Side-chain edits in a minibinder against a bacterial SCP2 domain-containing protein

The target was a bacterial SCP2 domain-containing protein, with the sequence: MSMAETCEESLKEMHKSFKSEIAGNLNATYLFDVSGPGGGKWTLSINDGKCELKEGVQGTSSVTISISSQDWLAIHKGKLNSQMAFMMGKLRVAGDMGLAMKLQSMFPGPA

The starting design was a 79-residue minibinder, with the sequence: SYRRRIEELLEEIREIIEEFRRKRRRRRRRGNEEDEAELTSELLEAFRALFRKYARKYHDESEELAQLLYREYQRVVLA

Backbone model:
Amino acid sequence: MSMAETCEESLKEMHKSFKSEIAGNLNATYLFDVSGPGGGKWTLSINDGKCELKEGVQGTSSVTISISSQDWLAIHKGKLNSQMAFMMGKLRVAGDMGLAMKLQSMFPGPA
Amino acid sequence: SYRRRIEELLEEIREIIEEFRRKRRRRRRRGNEEDEAELTSELLEAFRALFRKYARKYHDESEELAQLLYREYQRVVLA
């Protein structure tokens, strides 16, 4: 079970899980728009096998992922299945859906 | 029976996918490929409606249903 207690901690853990070999030469920018207590905006930039996480909106994003802080932490802790969250409308995606779907494979979570 | 309900679900999924593919072929024939975002949103909403219909009745299998619908959505959209 993840030790993260805040959205910021969980996003940093996700960033550490980055699988550069799966990303290859991908260039993409993901905006995480987390609502509710402890939420905020974070930008995840992937460029040529490197991954950067910064607080706030950093330029134009290829994909925006919108979710509540409670649901984000529930997914991170394994209490809510991400595909269920997607089908329930709790996890919302705007922009390039193909890039959004690649996110899961590049960040499989802490092993 | 349980098996019969699964067969009904799969048939509904097939019909939704075929309608999406029919609409996508028509738009591609007319050169309106930039409008496909609306089609993929419609497909997603149709799958969400199926999820709501069957998940309430079969709560213990709702994760499996979500995974099935997600994989079918991914396969169809990325094809």

No binding measurements enter this account, in which every structure and every effect was predicted.

The first variant changed binder Arg48 to Lys, Glu63 to Val and Tyr70 to Phe, and its predicted affinity fell relative to the starting design, which remained the current lead. Lys48 still lay against target Met87 but lacked the hydrogen bond that arginine had made to the backbone of target Phe86. Val63 kept target Asn81 and lost Met84, while Phe70 retained the tyrosine's packing partners. Either loss could have contributed.

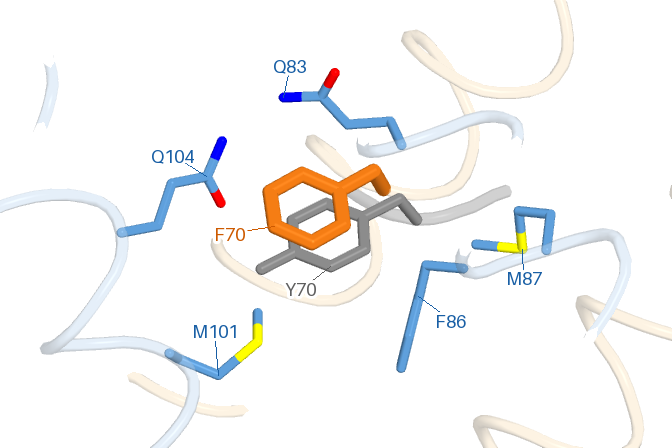
Binder Tyr70 to Phe, with the old side chain in gray, the new one in orange and target Gln83, Phe86, Met87, Met101 and Gln104 in blue. Throughout, dashed lines are the polar contacts of just the one model drawn; the text counts only contacts that most of the models share.

Changing Arg48 to Tyr, Ala66 to Asp and Leu78 to Glu was predicted to leave the binder far less able to bind. No reliable bound arrangement emerged. Ala66 had rested against target Met84 and Met87, and Leu78 against target Met101, so placing carboxylates beside these nonpolar side chains was a plausible cost, as was removing the arginine.

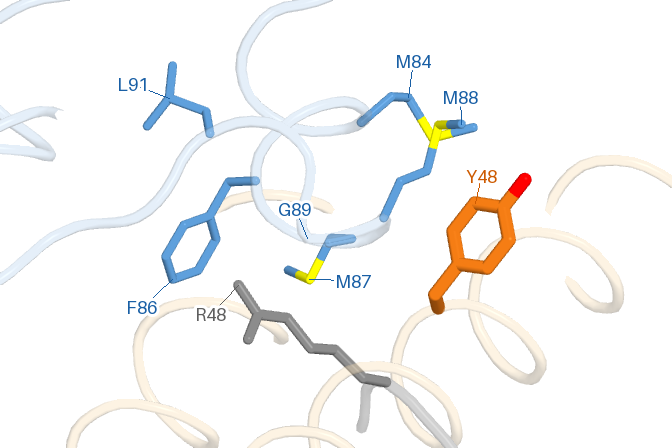
Binder Arg48 to Tyr, shown with target residues including Phe86, Met87 and Leu91.

With Ala66 to Phe, Gln67 to Asp and Tyr73 to Gly in the binder, the computed strength of binding shrank greatly. The complex could not be modelled with confidence. Gln67 had only grazed the target, but Tyr73 had covered target Phe86, Met97 and Met101. Glycine would remove that cover and tends to weaken helices, while phenylalanine may have been too bulky for position 66.

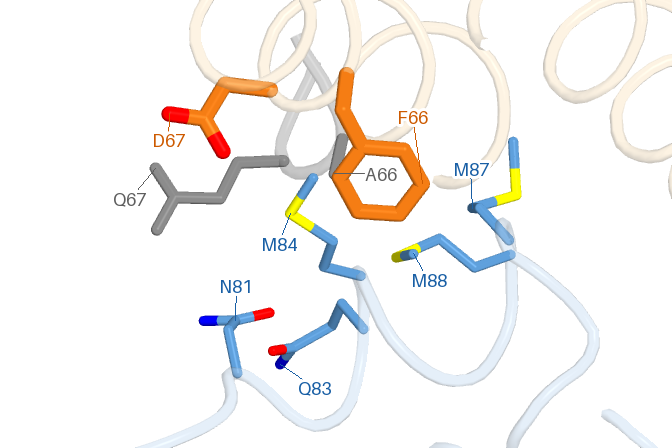
Binder Ala66 to Phe and Gln67 to Asp, with target Asn81, Gln83, Met84, Met87 and Met88.

Engineered into the current lead, Phe51 to Gln loosened predicted binding. The ring, on the binder's second helix, had lain against target Met87 and Met88, whereas glutamine scarcely reached Met87. The binder shifted, gaining contacts with target Met97 and Met101 but losing its Arg48 hydrogen bond and its Glu63 contacts. The nonpolar ring therefore seemed to help hold the whole binder in position.

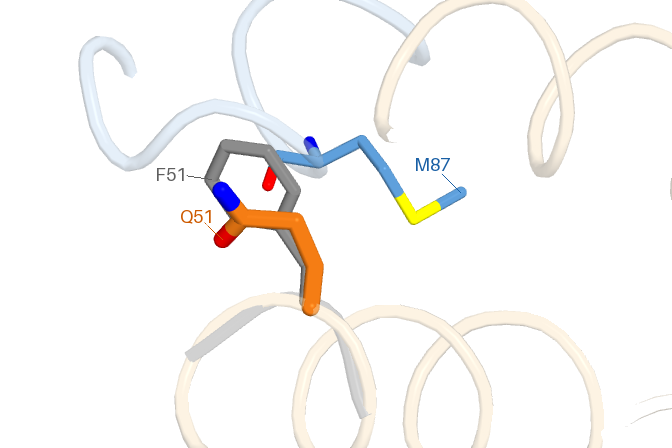
Binder Phe51 to Gln beside target Met87, with the old binder laid onto the new pose.

The variant combining Phe51 to Leu, Ser62 to Met and Gln74 to Leu was, by prediction, probably a worse binder. Leu51 kept target Met87 but not Met88, Met62 settled against target Met84, and Leu74 reached target Met97 as well as Met101. Elsewhere, binder Arg48 and Glu63 gained hydrogen bonds, while Glu63, Tyr70 and Tyr73 lost methionine contacts. The gains apparently did not repay the disturbed packing.

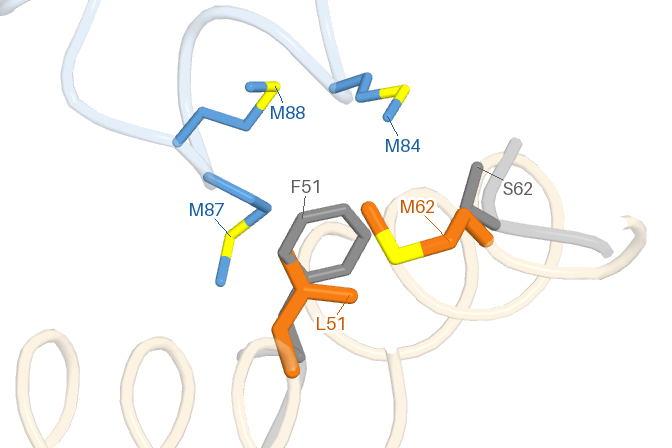
Binder Phe51 to Leu and Ser62 to Met, with target Met84, Met87 and Met88.

For the variant carrying Leu68 to Val, Tyr70 to Phe and Gln74 to Lys, predicted affinity stayed about level, and the current lead was retained. Binder position 68 made no lasting target contact in either form. Phe70 met target Gln83, Phe86 and Met101 as tyrosine had, and Lys74 took over the glutamine's contact with Met101, consistent with little net change.

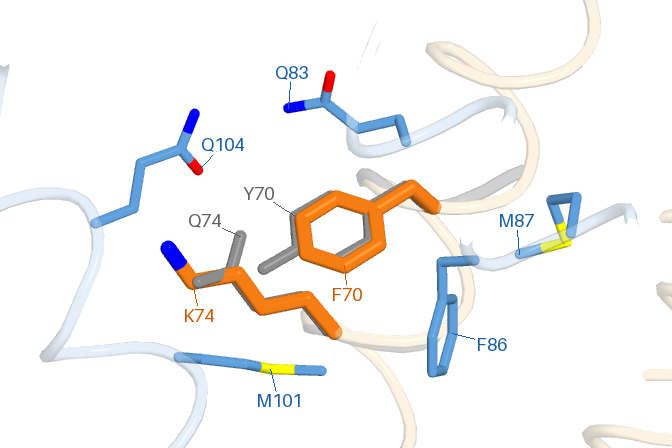
Binder Tyr70 to Phe and Gln74 to Lys, with target residues including Gln83, Phe86 and Met101.

Together, Leu44 to Phe, Ala66 to Leu and Tyr70 to Ile were predicted to leave the binder much less able to bind. Its placement became uncertain, so only the old contacts offered clues. Leu44 and Tyr70 had both touched target Phe86, and Ala66 had sat against target Met84 and Met87. Added bulk at positions 44 and 66, or loss of the flat ring at 70, may have spoiled that fit.

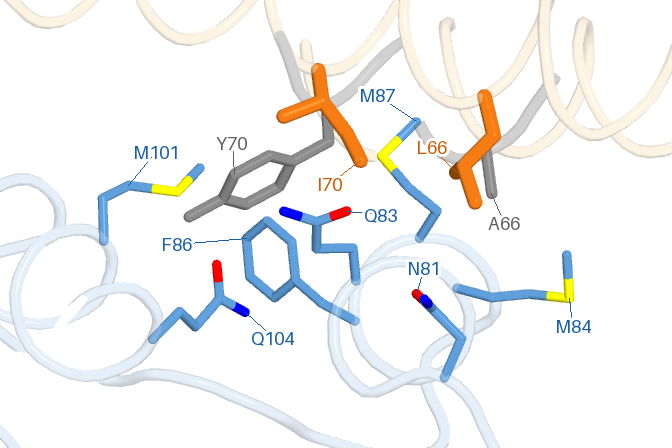
Binder Ala66 to Leu and Tyr70 to Ile, with target residues including Gln83, Met84, Phe86 and Met87.

For binder Ala66 to Arg alone, the modelled strength of binding shrank sharply, and no dependable complex was found. The alanine's methyl group, on the third helix, had fitted against target Met84 and Met87, where a long, charged side chain probably could not be accommodated. The earlier variants with Asp, Phe or Leu here fitted a need for a small residue, although each had carried other edits.

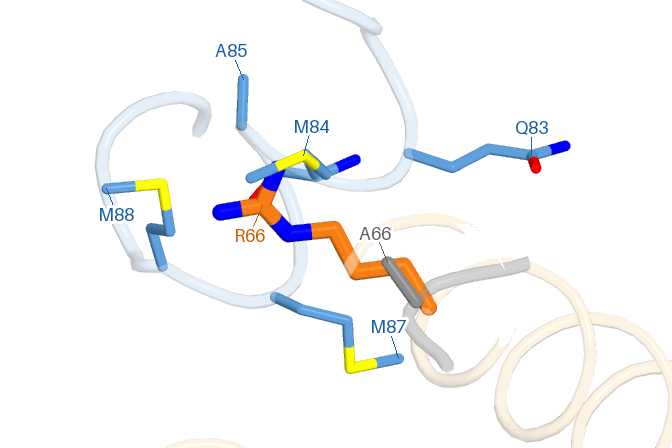
Binder Ala66 to Arg, laid onto the earlier design's pose, with target residues including Met84 and Met87.

Introduced into the current lead, Arg48 to Leu, Leu69 to Arg and Tyr70 to Phe greatly loosened predicted binding. The binder had no well-defined position on the target. Arg48 and Leu69 had both contacted target Met87, and the exchange removed a hydrogen-bond donor from one site while putting charge into the other. Phe70, already tolerated in a neutral variant, seemed the least likely cause.

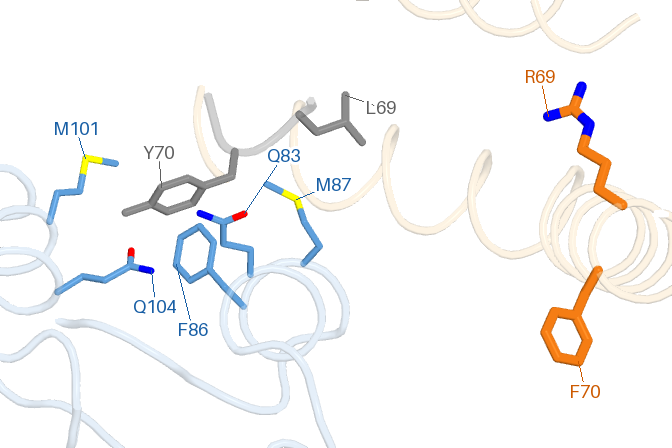
Binder Tyr70 to Phe and Leu69 to Arg, laid onto the earlier design's pose, with target residues including Phe86, Met87 and Met101.

Gln74 to Lys on its own probably made a better binder, according to the prediction, and this variant became the current lead. Both side chains lay against target Met101, so the contacts did not explain the gain. The same edit had been neutral alongside Leu68 to Val and Tyr70 to Phe, suggesting that one or both had offset its benefit.

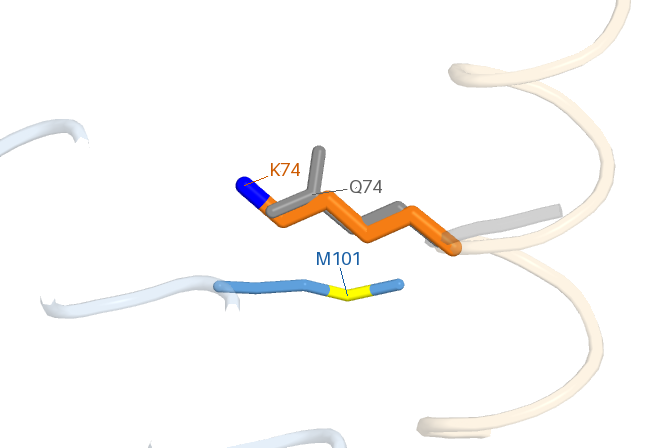
Binder Gln74 to Lys beside target Met101.

For the Tyr70 to His variant, predicted affinity fell steeply. In the current lead, the tyrosine lay against target Gln83, Phe86 and Met101 and also formed a hydrogen bond with target Gln104. Histidine only brushed target Gln83 and Met87. In this setting, the smaller, more polar ring apparently could not span the same surface.

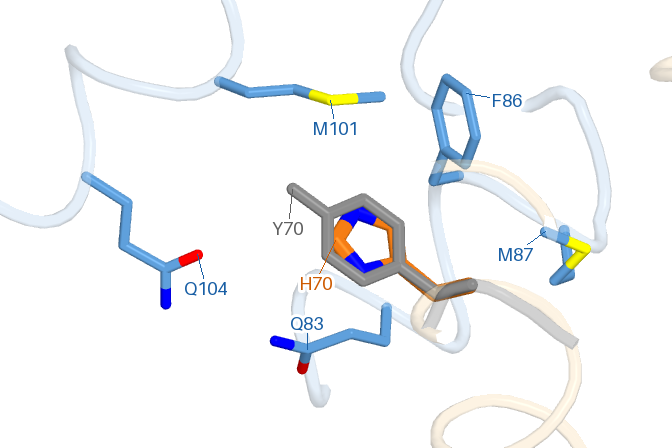
Binder Tyr70 to His, with target Gln83, Phe86, Met87, Met101 and Gln104.

The combination of Ala37 to Asn, Tyr70 to His and Tyr73 to Phe was predicted to leave the binder better able to bind, and all three edits were carried forward. His70 now rested against target Gln83 and Phe86, Phe73 kept target Phe86, Met97 and Met101, and Asn37 lightly touched target Gly95. Binder Thr40, Ala66 and Leu78 gained contacts with target Met97, Gln83 and Gly98, respectively. Since histidine alone had been so costly, its effect evidently depended on the accompanying edits. Removing the hydroxyl at position 73 may have eased the fit against a nonpolar patch, but no variant isolated that change.

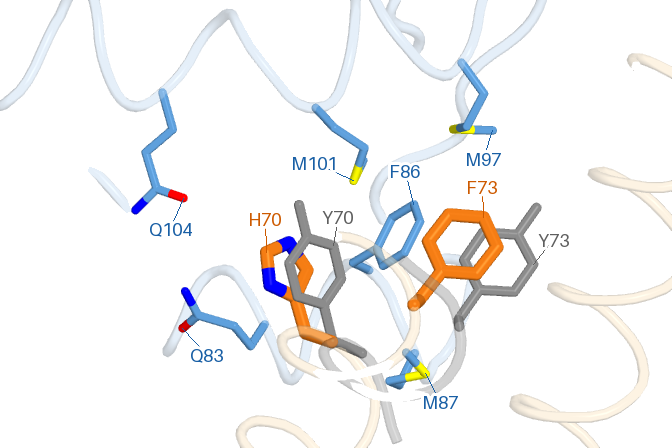
Binder Tyr70 to His and Tyr73 to Phe, with target residues including Gln83, Phe86, Met97 and Met101.

With binder Glu11 to Arg, Thr40 to His and Ser41 to Gln, the computed strength of binding grew, and the variant became the current lead. Position 11, on the first helix, stayed out of the interface, and His40 kept the threonine's contact with target Met97. Ser41 had lacked a stable partner, whereas the longer glutamine formed a hydrogen bond to the backbone of target Val93, in a strand. That bond offered a plausible explanation, though the gain belonged to the edits jointly.

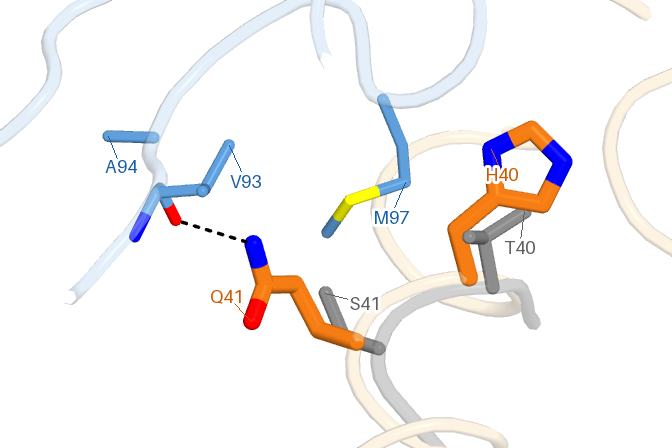
Binder Thr40 to His and Ser41 to Gln, with target Val93, Ala94 and Met97.

Built into the current lead, Glu33 to Gln, Gln67 to Arg and Leu68 to Val roughly preserved predicted binding and were not adopted. Binder positions 33 and 68 had no persistent target contact, and Arg67 skimmed target Asn81 and Gln83 just as glutamine had. These peripheral sites seemed tolerant of altered charge or size.

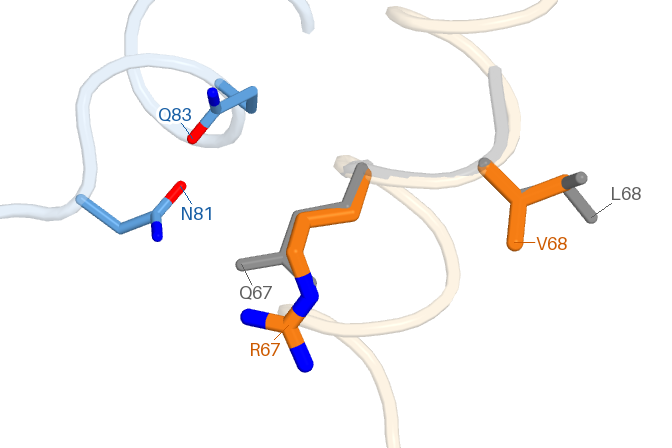
Binder Gln67 to Arg and Leu68 to Val, with target Asn81 and Gln83.

Binder Ser62 to Ala was modelled as a probably neutral change, and serine was kept. In the current lead it lay against target Met84, and alanine did the same. The hydroxyl therefore appeared to add little to this contact.

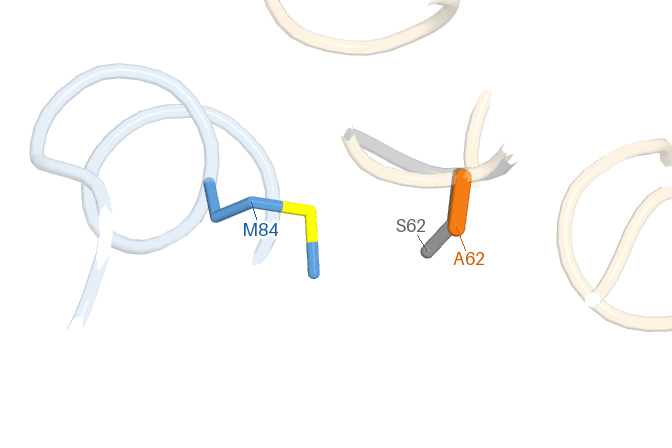
Binder Ser62 to Ala beside target Met84.

For the variant with Arg48 to Leu, Phe51 to Asp and Leu69 to Tyr, predicted affinity fell far below that of the current lead. No trustworthy binding mode remained. All three original residues had gathered around target Met87, with Phe51 also meeting target Met84 and Met88, and Arg48 bonding to the backbone of target Phe86 and Leu91. Leucine could not make those bonds, aspartate would poorly suit the methionines, and tyrosine may have crowded the site.

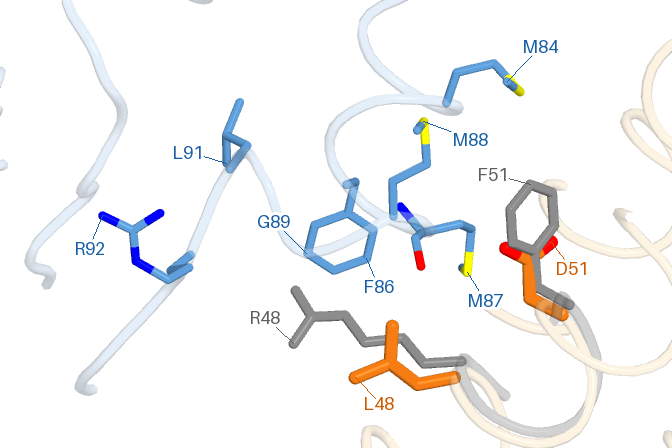
Binder Arg48 to Leu and Phe51 to Asp, laid onto the earlier design's pose, with target residues including Phe86, Met87, Met88 and Leu91.

Lys57 to Arg was expected to leave the binder about as able to bind as before, and it was not retained. Neither side chain engaged the target steadily from this site on the second helix, and the positive charge was conserved.

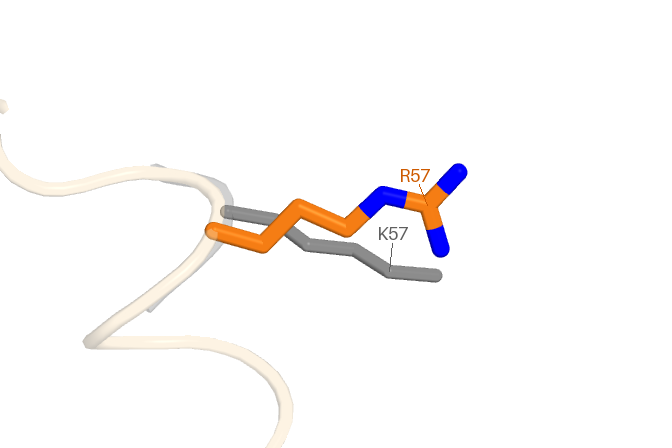
Binder Lys57 to Arg, with no target residue near enough to be drawn.

With binder Glu42 to Asp, Glu63 to Leu and His70 to Tyr, the predicted strength of binding persisted, and the current lead stood. Position 42 remained outside the interface, and Leu63 kept target Asn81 and Met84. Tyr70 regained target Met101 and the hydrogen bond to Gln104, but binder Ser62 and Ala66 lost contact with target Met84 and Gln83, respectively. These gains and losses may have cancelled.

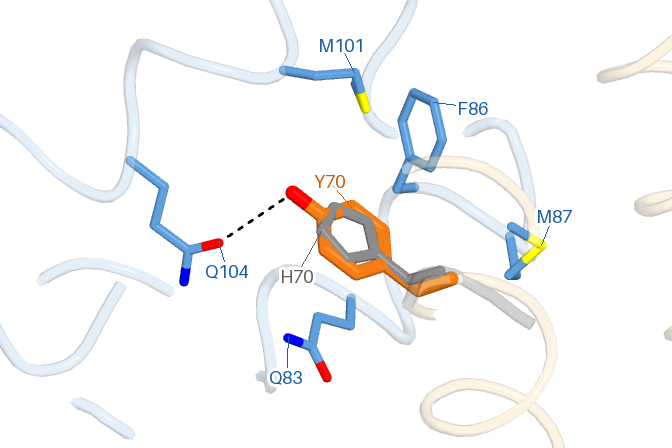
Binder His70 to Tyr, with target Gln83, Phe86, Met87, Met101 and Gln104.

The best design overall thus carried Glu11 to Arg, Ala37 to Asn, Thr40 to His, Ser41 to Gln, Tyr70 to His, Tyr73 to Phe and Gln74 to Lys. It was predicted to bind far better than the starting design, through a confidently modelled interface.

Its sequence was: SYRRRIEELLREIREIIEEFRRKRRRRRRRGNEEDENELHQELLEAFRALFRKYARKYHDESEELAQLLHREFKRVVLA

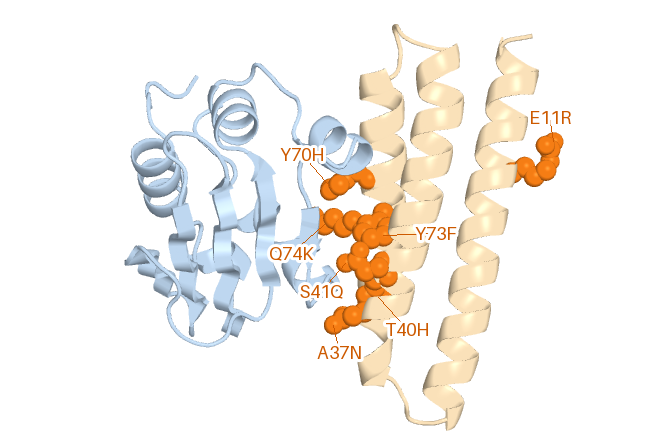
The whole final complex, with the target in pale blue, the binder in pale orange and side chains that differ from the start as orange spheres.

Taken together, the predictions favored a binder whose second and third helices fitted closely over the target's methionine-rich surface. Around target Met84, Met87 and Met88, they favored an aromatic ring at binder position 51, a small alanine at 66 and a nonpolar leucine at 69. The patch formed by target Phe86, Met97 and Met101 was covered by rings at binder positions 70 and 73, supported by His40, Leu44, Val77 and Leu78. Lysine was preferred to glutamine at 74, while histidine could replace tyrosine at 70 only in company with other edits.

The favored design also reached the target's backbone with long hydrogen-bonding side chains, Arg48 and Gln41, although neither position was edited alone. The predictions argued against bulk or charge at position 66 and a polar residue at 51. With less certainty, because the edits came in groups, they also argued against replacing Arg48, removing the ring at 70 or 73, and placing charge at 69 or 78.